Designing a nanobody against an Aquificales nucleotidyltransferase domain

A phenylalanine, set in a helix just after a proline, was the most distinctive residue of the site considered here. The target was a polymerase beta nucleotidyltransferase domain-containing protein from Aquificales, and the binder was a 126-residue nanobody.

Target sequence: MRLYDFEKKALKRIFEDFDGEIYIFGSRLKNDKKGGDIDIILKPKKKLFLKDILKIQAKYFLLTDTNIDIIQYDENNPFIKEVMKNAKKLDLSSL

Starting nanobody: QVQLVESGGGLVQAGGSLRLSCAASGRTSGIYAMGWFRQAQGKEREFVATIRRSSGNTYYTNSVKGRFTISRDDATNTVYLQMNSLKPEDTAIYYCAAAVYGSDDAYGNFGTKIYWGQGTQVTVSS

The two are predicted to dock like this:
């Protein structure tokens, strides 16, 4: 998993009050890939609205001047089911 | 409110290539991912490839990595699947799919709406 220090700090800040599980997937898990947006799946204890996700993404952009791609877990979404097979749980305390 | 139309399927010999296209129309502004699934006779529909609208990041099932490439043309709301080095086990109906943020996500408990195309047959002969 490839994250720069400023990204780790921003992730801790934007998710500081989040209650649930956070997963990272995509290019940041691969050692042979460079750059790209951070791809996140959230499994919140209480389902979020789209406006909540957009607020988190906006806060990340304000802190980093870069984008973060966040989607909420949905067991009926076939795209999410596939990417979850290789997603890694993100532990904010270990960043 | 999203319509997906696939094209480009057909019969091809093993080792050959095909390019599938999927054009999206209707209320496309909420599409956040498009991709391809396939269903072989007697099997469940399986994921093949997807492309994220915001990042352009691509994801592939393991059996097609290095052989298939998904791409998009934002001007035409079209995604493509370039299929090279085709094998008989790639024979299936290929379905285009789009994941769309619904207006209900902003104010309700429902997440994503999934739209499917009609499918296009790909047959790879030995």
């Amino acid at each position: 998993m490839r994250l720069y220090d400023f990204e780790k700090k921003a992730l801790k800040r934007i998710f500081e009050d989040f209650d649930g599980e956070i997963y990272i997937f995509g290019s940041r898990l691969k050692n042979d890939k460079k750059g790209g947006d951070i791809d996140i799946i959230l499994k919140p204890k209480k389902k979020l609205f789209l406006k909540d996700i957009l607020k988190i993404q906006a806060k990340y952009f304000l802190l980093t001047d870069t984008n973060i791609d966040i989607i909420q877990y949905d067991e009926n979404n076939p795209f999410i089911k596939e990417v979850m097979k290789n997603a890694k749980k993100l532990d904010l305390s270990s960043l | 409110q999203v319509q997906l139309v696939e094209s480009g399927g057909g019969l091809v010999q093993a080792g050959g290539s095909l390019r599938l296209s999927c054009a999206a129309s209707g209320r496309t502004s909420g599409i956040y991912a498009m991709g391809w699934f396939r269903q072989a006779q007697g099997k469940e529909r399986e994921f093949v490839a997807t492309i994220r609208r915001s990042s352009g990041n691509t994801y592939y099932t393991n059996s097609v990595k290095g052989r298939f490439t998904i791409s998009r043309d934002d001007a035409t709301n079209t995604v493509y699947l370039q299929m090279n080095s085709l094998k008989p086990e790639d024979t299936a109906i290929y379905y285009c799919a789009a994941a769309v943020y619904g207006s209900d996500d902003a104010y309700g408990n429902f997440g994503t709406k999934i739209y499917w195309g009609q499918g296009t047959q790909v047959t790879v002969s030995s």

Every structure and binding effect described here was computed, not measured. Residues are numbered sequentially along each chain, without an antibody numbering scheme. Each trial made one or more swaps in the reference, meaning the best design so far. The first reference was the starting nanobody, which could not be placed reliably on the target.

The first trial made A98E in the binder's CDR3, where the alanine had no assignable contacts. The variant showed poorer predicted binding. It too lacked a reliable placement, so no contact explained the cost of the acidic side chain.

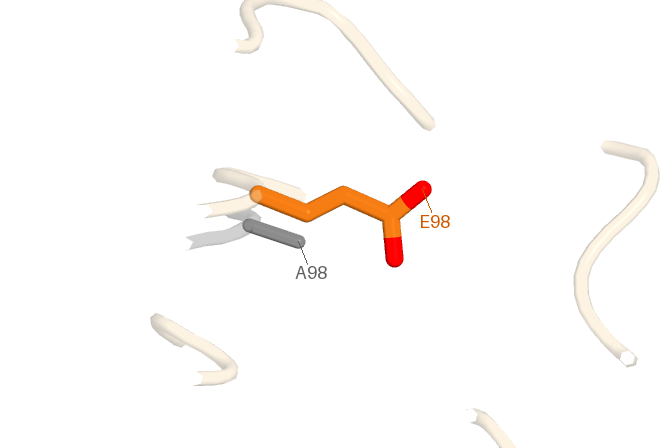
A98E, with no target residue near enough to draw; close-ups show the old side chain in gray, the new one in orange and target residues in blue. Only one of the repeated predictions is pictured each time, with dashes for its possible hydrogen bonds; the text follows the consensus of the predictions, so the two can differ.

The second trial enlarged the neighbouring alanine, also without known partners, through A97L. Upon this swap, the complex was predicted to form less readily. The pose remained uncertain, and the starting design stayed the reference.

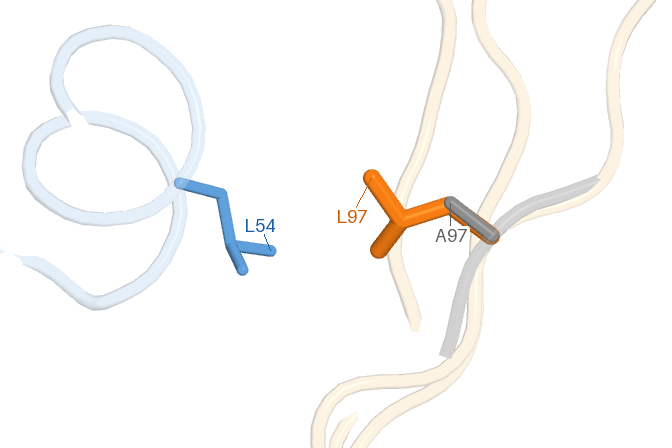
A97L, shown with target L54.

The third trial combined Y59N in CDR2 with A99M and Y107V in CDR3, again at positions with undefined contacts. With these introduced, binding was expected to weaken. Losing two aromatic rings may have removed useful surface, but there was no dependable structure to check this against.

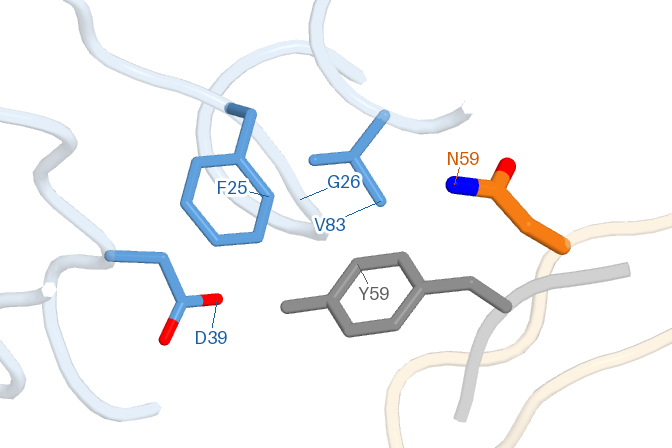
Y59N, shown with target F25, G26, D39 and V83.

The fourth trial combined T50M in CDR2 with A99N and F110Y in CDR3, where the old residues likewise had no established partners. Following these swaps, the binder was predicted to hold the target more tightly, and all three entered the reference. A credible pose now appeared. Binder M50 and N99 lay against target F79, the helical phenylalanine, and N99 hydrogen-bonded to target N77. Binder Y110 paired its backbone with that of target L48 and rested on target F49, L50, I53 and Q72. A flexible, nonpolar methionine plausibly suited the aromatic ring, and an amide suited target N77, although no single swap could be credited.

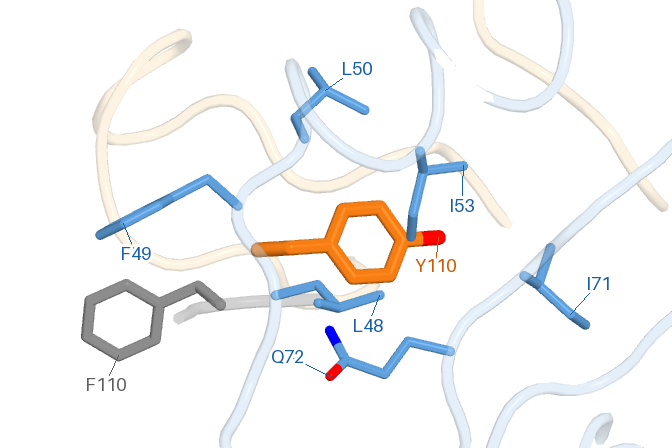
F110Y, shown with target L48, F49, L50, I53, I71 and Q72.

The fifth trial made M50A, A98I and Y110A. Binder M50 had covered target F79, A98 had grazed it, and Y110 had engaged the target patch around L48 and F49. The variant showed poorer computed binding, and its placement became uncertain. Cutting two large contact residues down to methyl groups was a likely cause, though the bulkier isoleucine may have contributed.

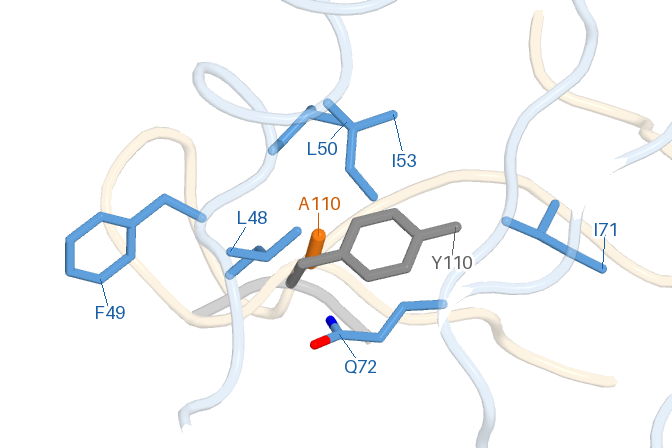
Y110A, shown with target L48, F49, L50, I53, I71 and Q72.

The sixth trial made M34R in CDR1, where methionine only brushed target F79. Upon this swap, the modelled complex formed about as readily, and the reference was kept. Arginine made the same marginal contact, suggesting that its charge stayed clear of the nonpolar interface.

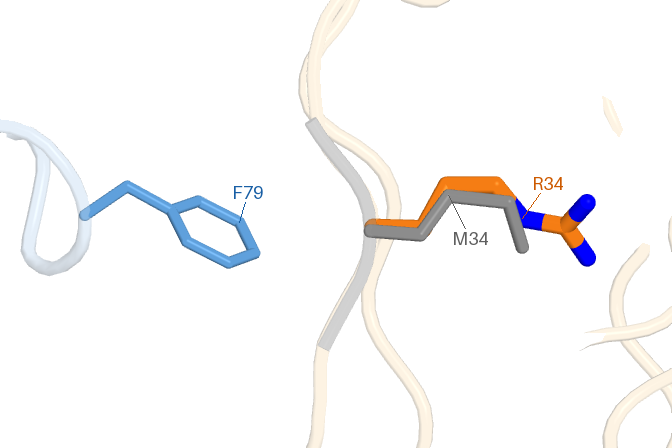
M34R, shown with target F79.

The seventh trial made A97V, replacing an alanine that sat directly against target F79. With valine introduced, binding was predicted to weaken, and the pose was no longer trustworthy. Leucine had also fared worse here in the starting design, so the position probably had room for little more than a methyl group.

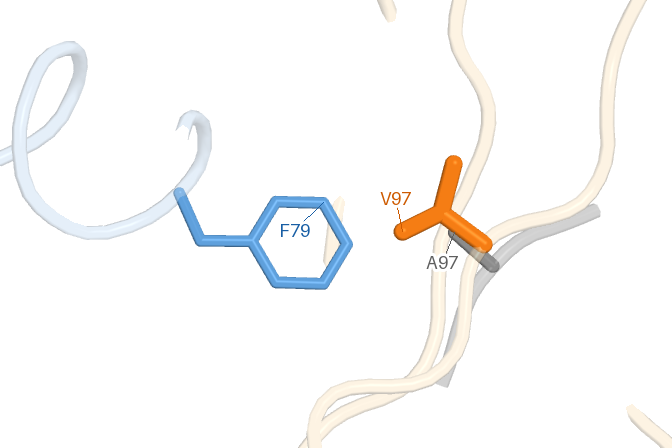
A97V, shown with target F79.

The eighth trial made N57R in CDR2, where asparagine lay at the fringe of target G26, S27 and D39. Following the swap, the binder was expected to bind less tightly, and it lost its defined placement. A long cationic side chain may have been crowded or repelled near target R28 and K30.

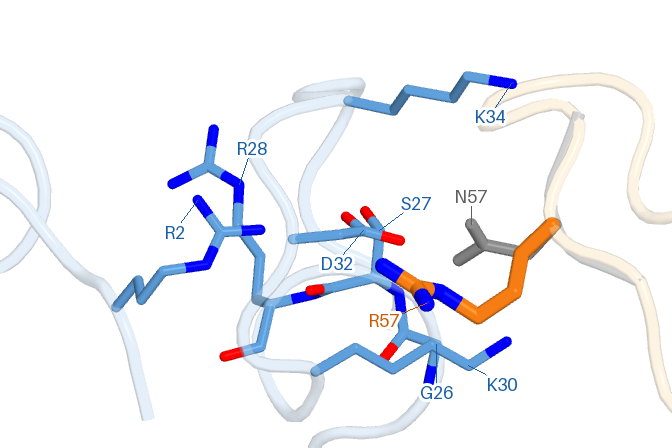
N57R, shown with target residues including G26, S27, R28 and K30.

The ninth trial combined R52H, N99L and G108P. Binder R52, in CDR2, had formed salt bridges with target D39 and D69. Binder N99 had engaged target N77 and F79, while G108 had skimmed target F49 and L50. The variant showed far poorer predicted binding and had no reliable pose. Histidine is shorter than arginine and mostly neutral, leucine's side chain cannot hydrogen-bond, and proline restricts a loop, so any of them could have been responsible.

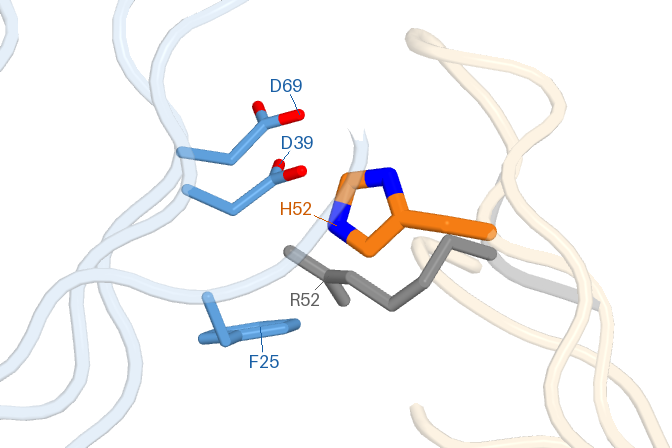
R52H, shown with target F25, D39 and D69.

The tenth trial made G35L in CDR1, at a glycine in faint contact with target F79. Upon this swap, the complex was computed to form far less readily, and the binder could not be positioned with confidence. The absence of a side chain had probably left space for the target's ring, which leucine would have filled.

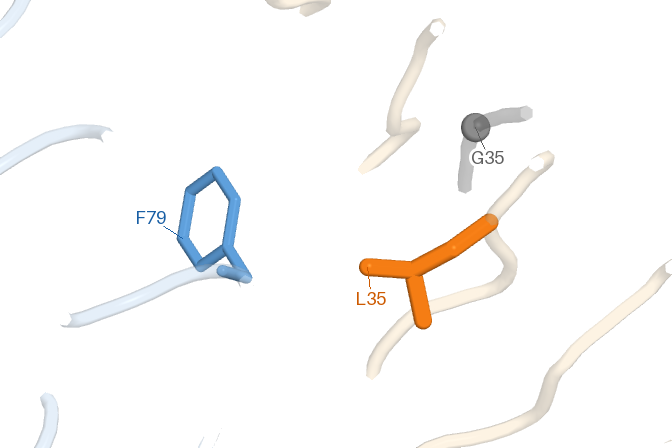
G35L, shown with target F79.

The eleventh trial made Y107M in CDR3, where tyrosine leaned on target K51. With methionine introduced, predicted binding stayed about the same, and the swap was not kept. Methionine found no lasting partner, which implied that the lysine contact had been dispensable.

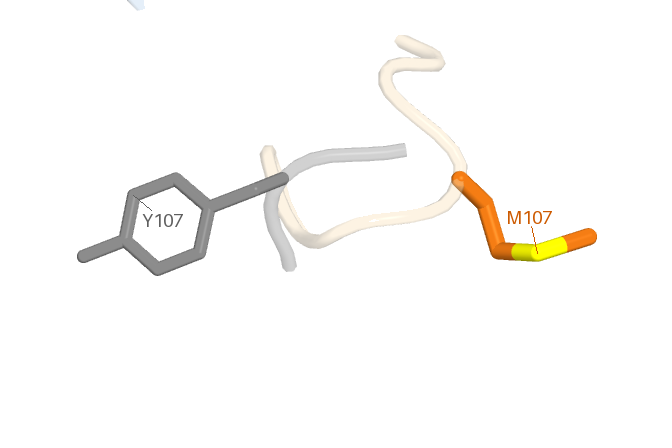
Y107M, with no target residue near enough to draw.

The twelfth trial made Y32I, Y59W and I114L, one in each CDR. Binder Y32 had touched target I71, Y59 had covered target F25, G26 and V83, and I114 had met target N77 and P78. Following these swaps, the binder was predicted to bind about as tightly as the reference, which was retained. Binder W59 kept the same partners, I32 scarcely reached target I71, and L114 lay against target P78 and F79. Binder T112 also lost a hydrogen bond to target D74. These hydrophobic replacements seemed tolerated, although gains and losses could have cancelled.

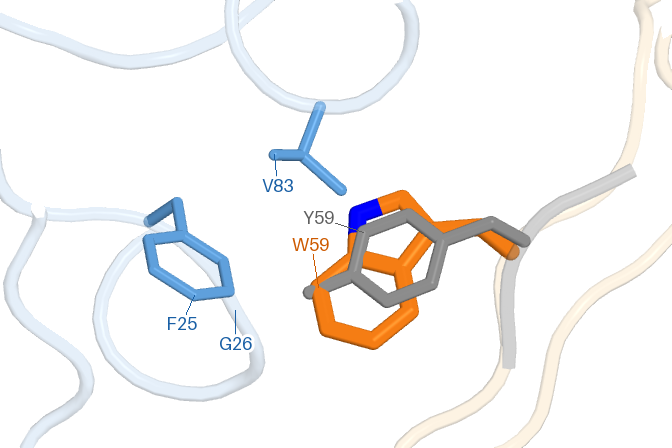
Y59W, shown with target F25, G26 and V83.

The thirteenth trial made M50V alone, changing the methionine that rested on target F79. The variant showed poorer modelled binding, with an uncertain pose. Since valine is also nonpolar, methionine's reach and flexibility probably mattered as well as its hydrophobicity.

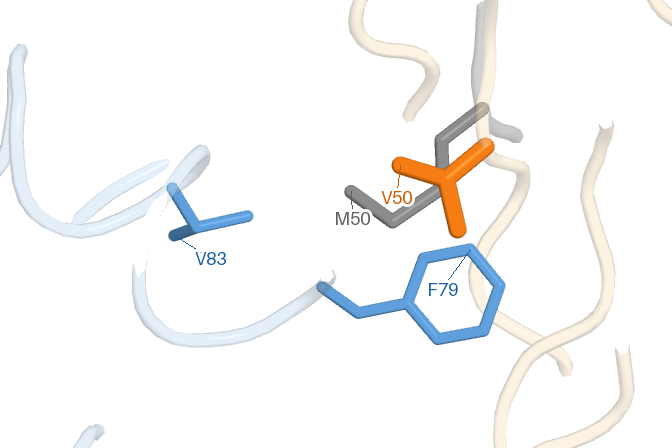
M50V, shown with target F79 and V83.

The fourteenth trial combined M50T, N99S and G111R. Binder M50 and N99 had both touched target F79, with N99 also bonded to target N77, whereas G111 had no persistent partner. Upon these swaps, the complex was predicted to form less readily, and no dependable pose emerged. The shorter residues at 50 and 99 may have fallen short of their partners, but an effect of the added arginine could not be excluded.

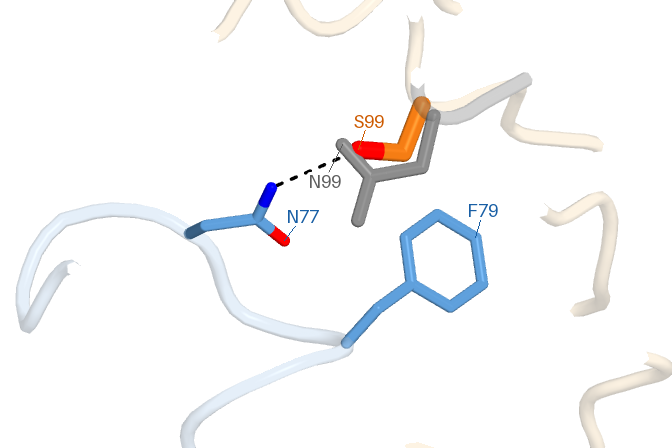
N99S, shown with target N77 and F79.

The fifteenth trial made R53W in CDR2, at an arginine with no stable target contact. With tryptophan introduced, computed binding improved, and this design became the reference. The new ring had no steady partner either. Elsewhere, binder I114 gained contact with target F79, while binder S54 lost a hydrogen bond to target D69, and binder Y101 and Y110 stopped packing against target L50 and Q72, respectively. These contacts did not explain the gain.

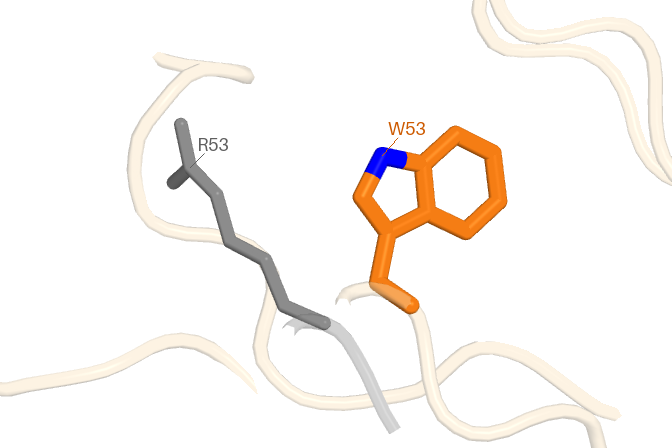
R53W, with no target residue near enough to draw.

The sixteenth trial made Y32W in CDR1, where tyrosine lay against target I71. Following the swap, the binder was predicted to bind far more tightly, and it became the reference. Binder W32 spanned target F25, I71 and V83 and hydrogen-bonded to target D69, against which binder Y101 now also settled. The indole offers a broad nonpolar face and an NH donor, and it probably filled this mixed patch more completely than tyrosine or isoleucine had.

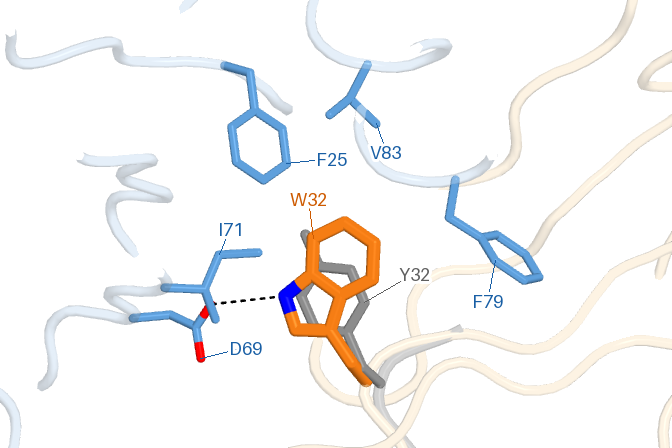
Y32W, shown with target F25, D69, I71, F79 and V83.

The seventeenth trial made T112P in CDR3, where threonine touched target I71 and hydrogen-bonded to target N77. The variant showed far poorer predicted binding. Proline kept the I71 contact but lost the bond. Binder W32 gained contact with target I80, while binder Y101 no longer packed against target D69. Proline has neither a hydroxyl nor a backbone NH, so the missing bond and a constrained loop were plausible causes.

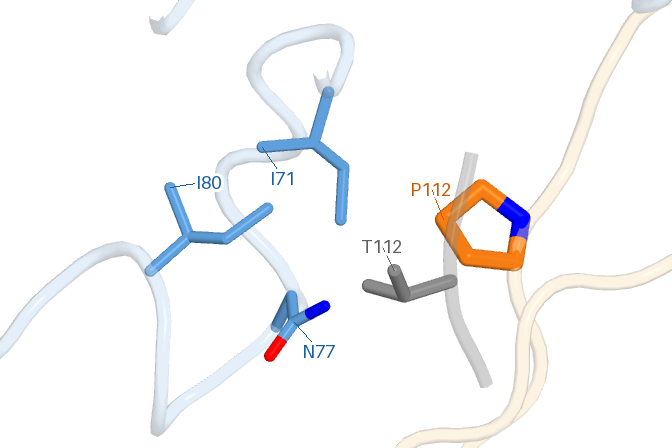
T112P, shown with target I71, N77 and I80.

The best design overall came from the sixteenth trial and carried Y32W, T50M, R53W, A99N and F110Y. Its predicted binding was far better than that of the starting nanobody, and its interface was modelled with confidence.

Final sequence: QVQLVESGGGLVQAGGSLRLSCAASGRTSGIWAMGWFRQAQGKEREFVAMIRWSSGNTYYTNSVKGRFTISRDDATNTVYLQMNSLKPEDTAIYYCAANVYGSDDAYGNYGTKIYWGQGTQVTVSS

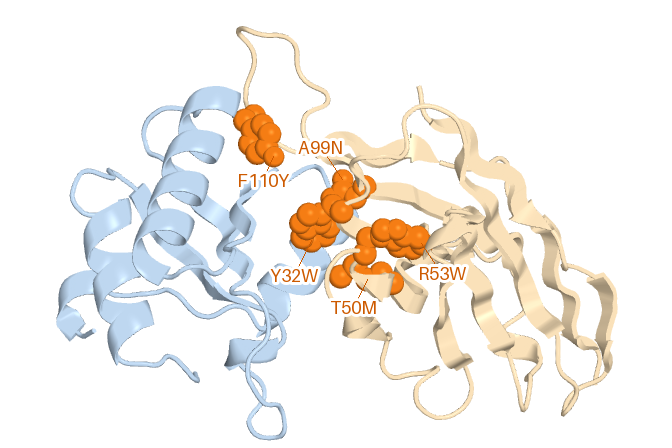
The whole final complex, with the target in pale blue, the binder in pale orange and side chains that differ from the start as orange spheres.

Taken together, the predictions favored a binder that enclosed target F79 without crowding it. That meant a long, flexible nonpolar residue at binder position 50, small residues at 35 and 97, and an asparagine at 99 that also reached target N77. Binder A33, F37 and I114 completed the enclosure, while framework residues F47 and W116 met target E82 and P78. The clearest gain from a single swap came from tryptophan at binder position 32, across target F25, I71 and V83. Tryptophan at 53 was also favored, for no evident structural reason.

Around that core, the favored design set binder R52 against target D39 and D69, T112 against target I71 and N77, and aromatic Y110 against target F49, L50 and I53, although positions 52, 99 and 110 were only ever changed alongside others. The predictions argued against adding bulk at binder positions 35 or 97, shortening 50, or placing arginine at 57 or proline at 112, and glutamate at 98 was disfavored in the starting design.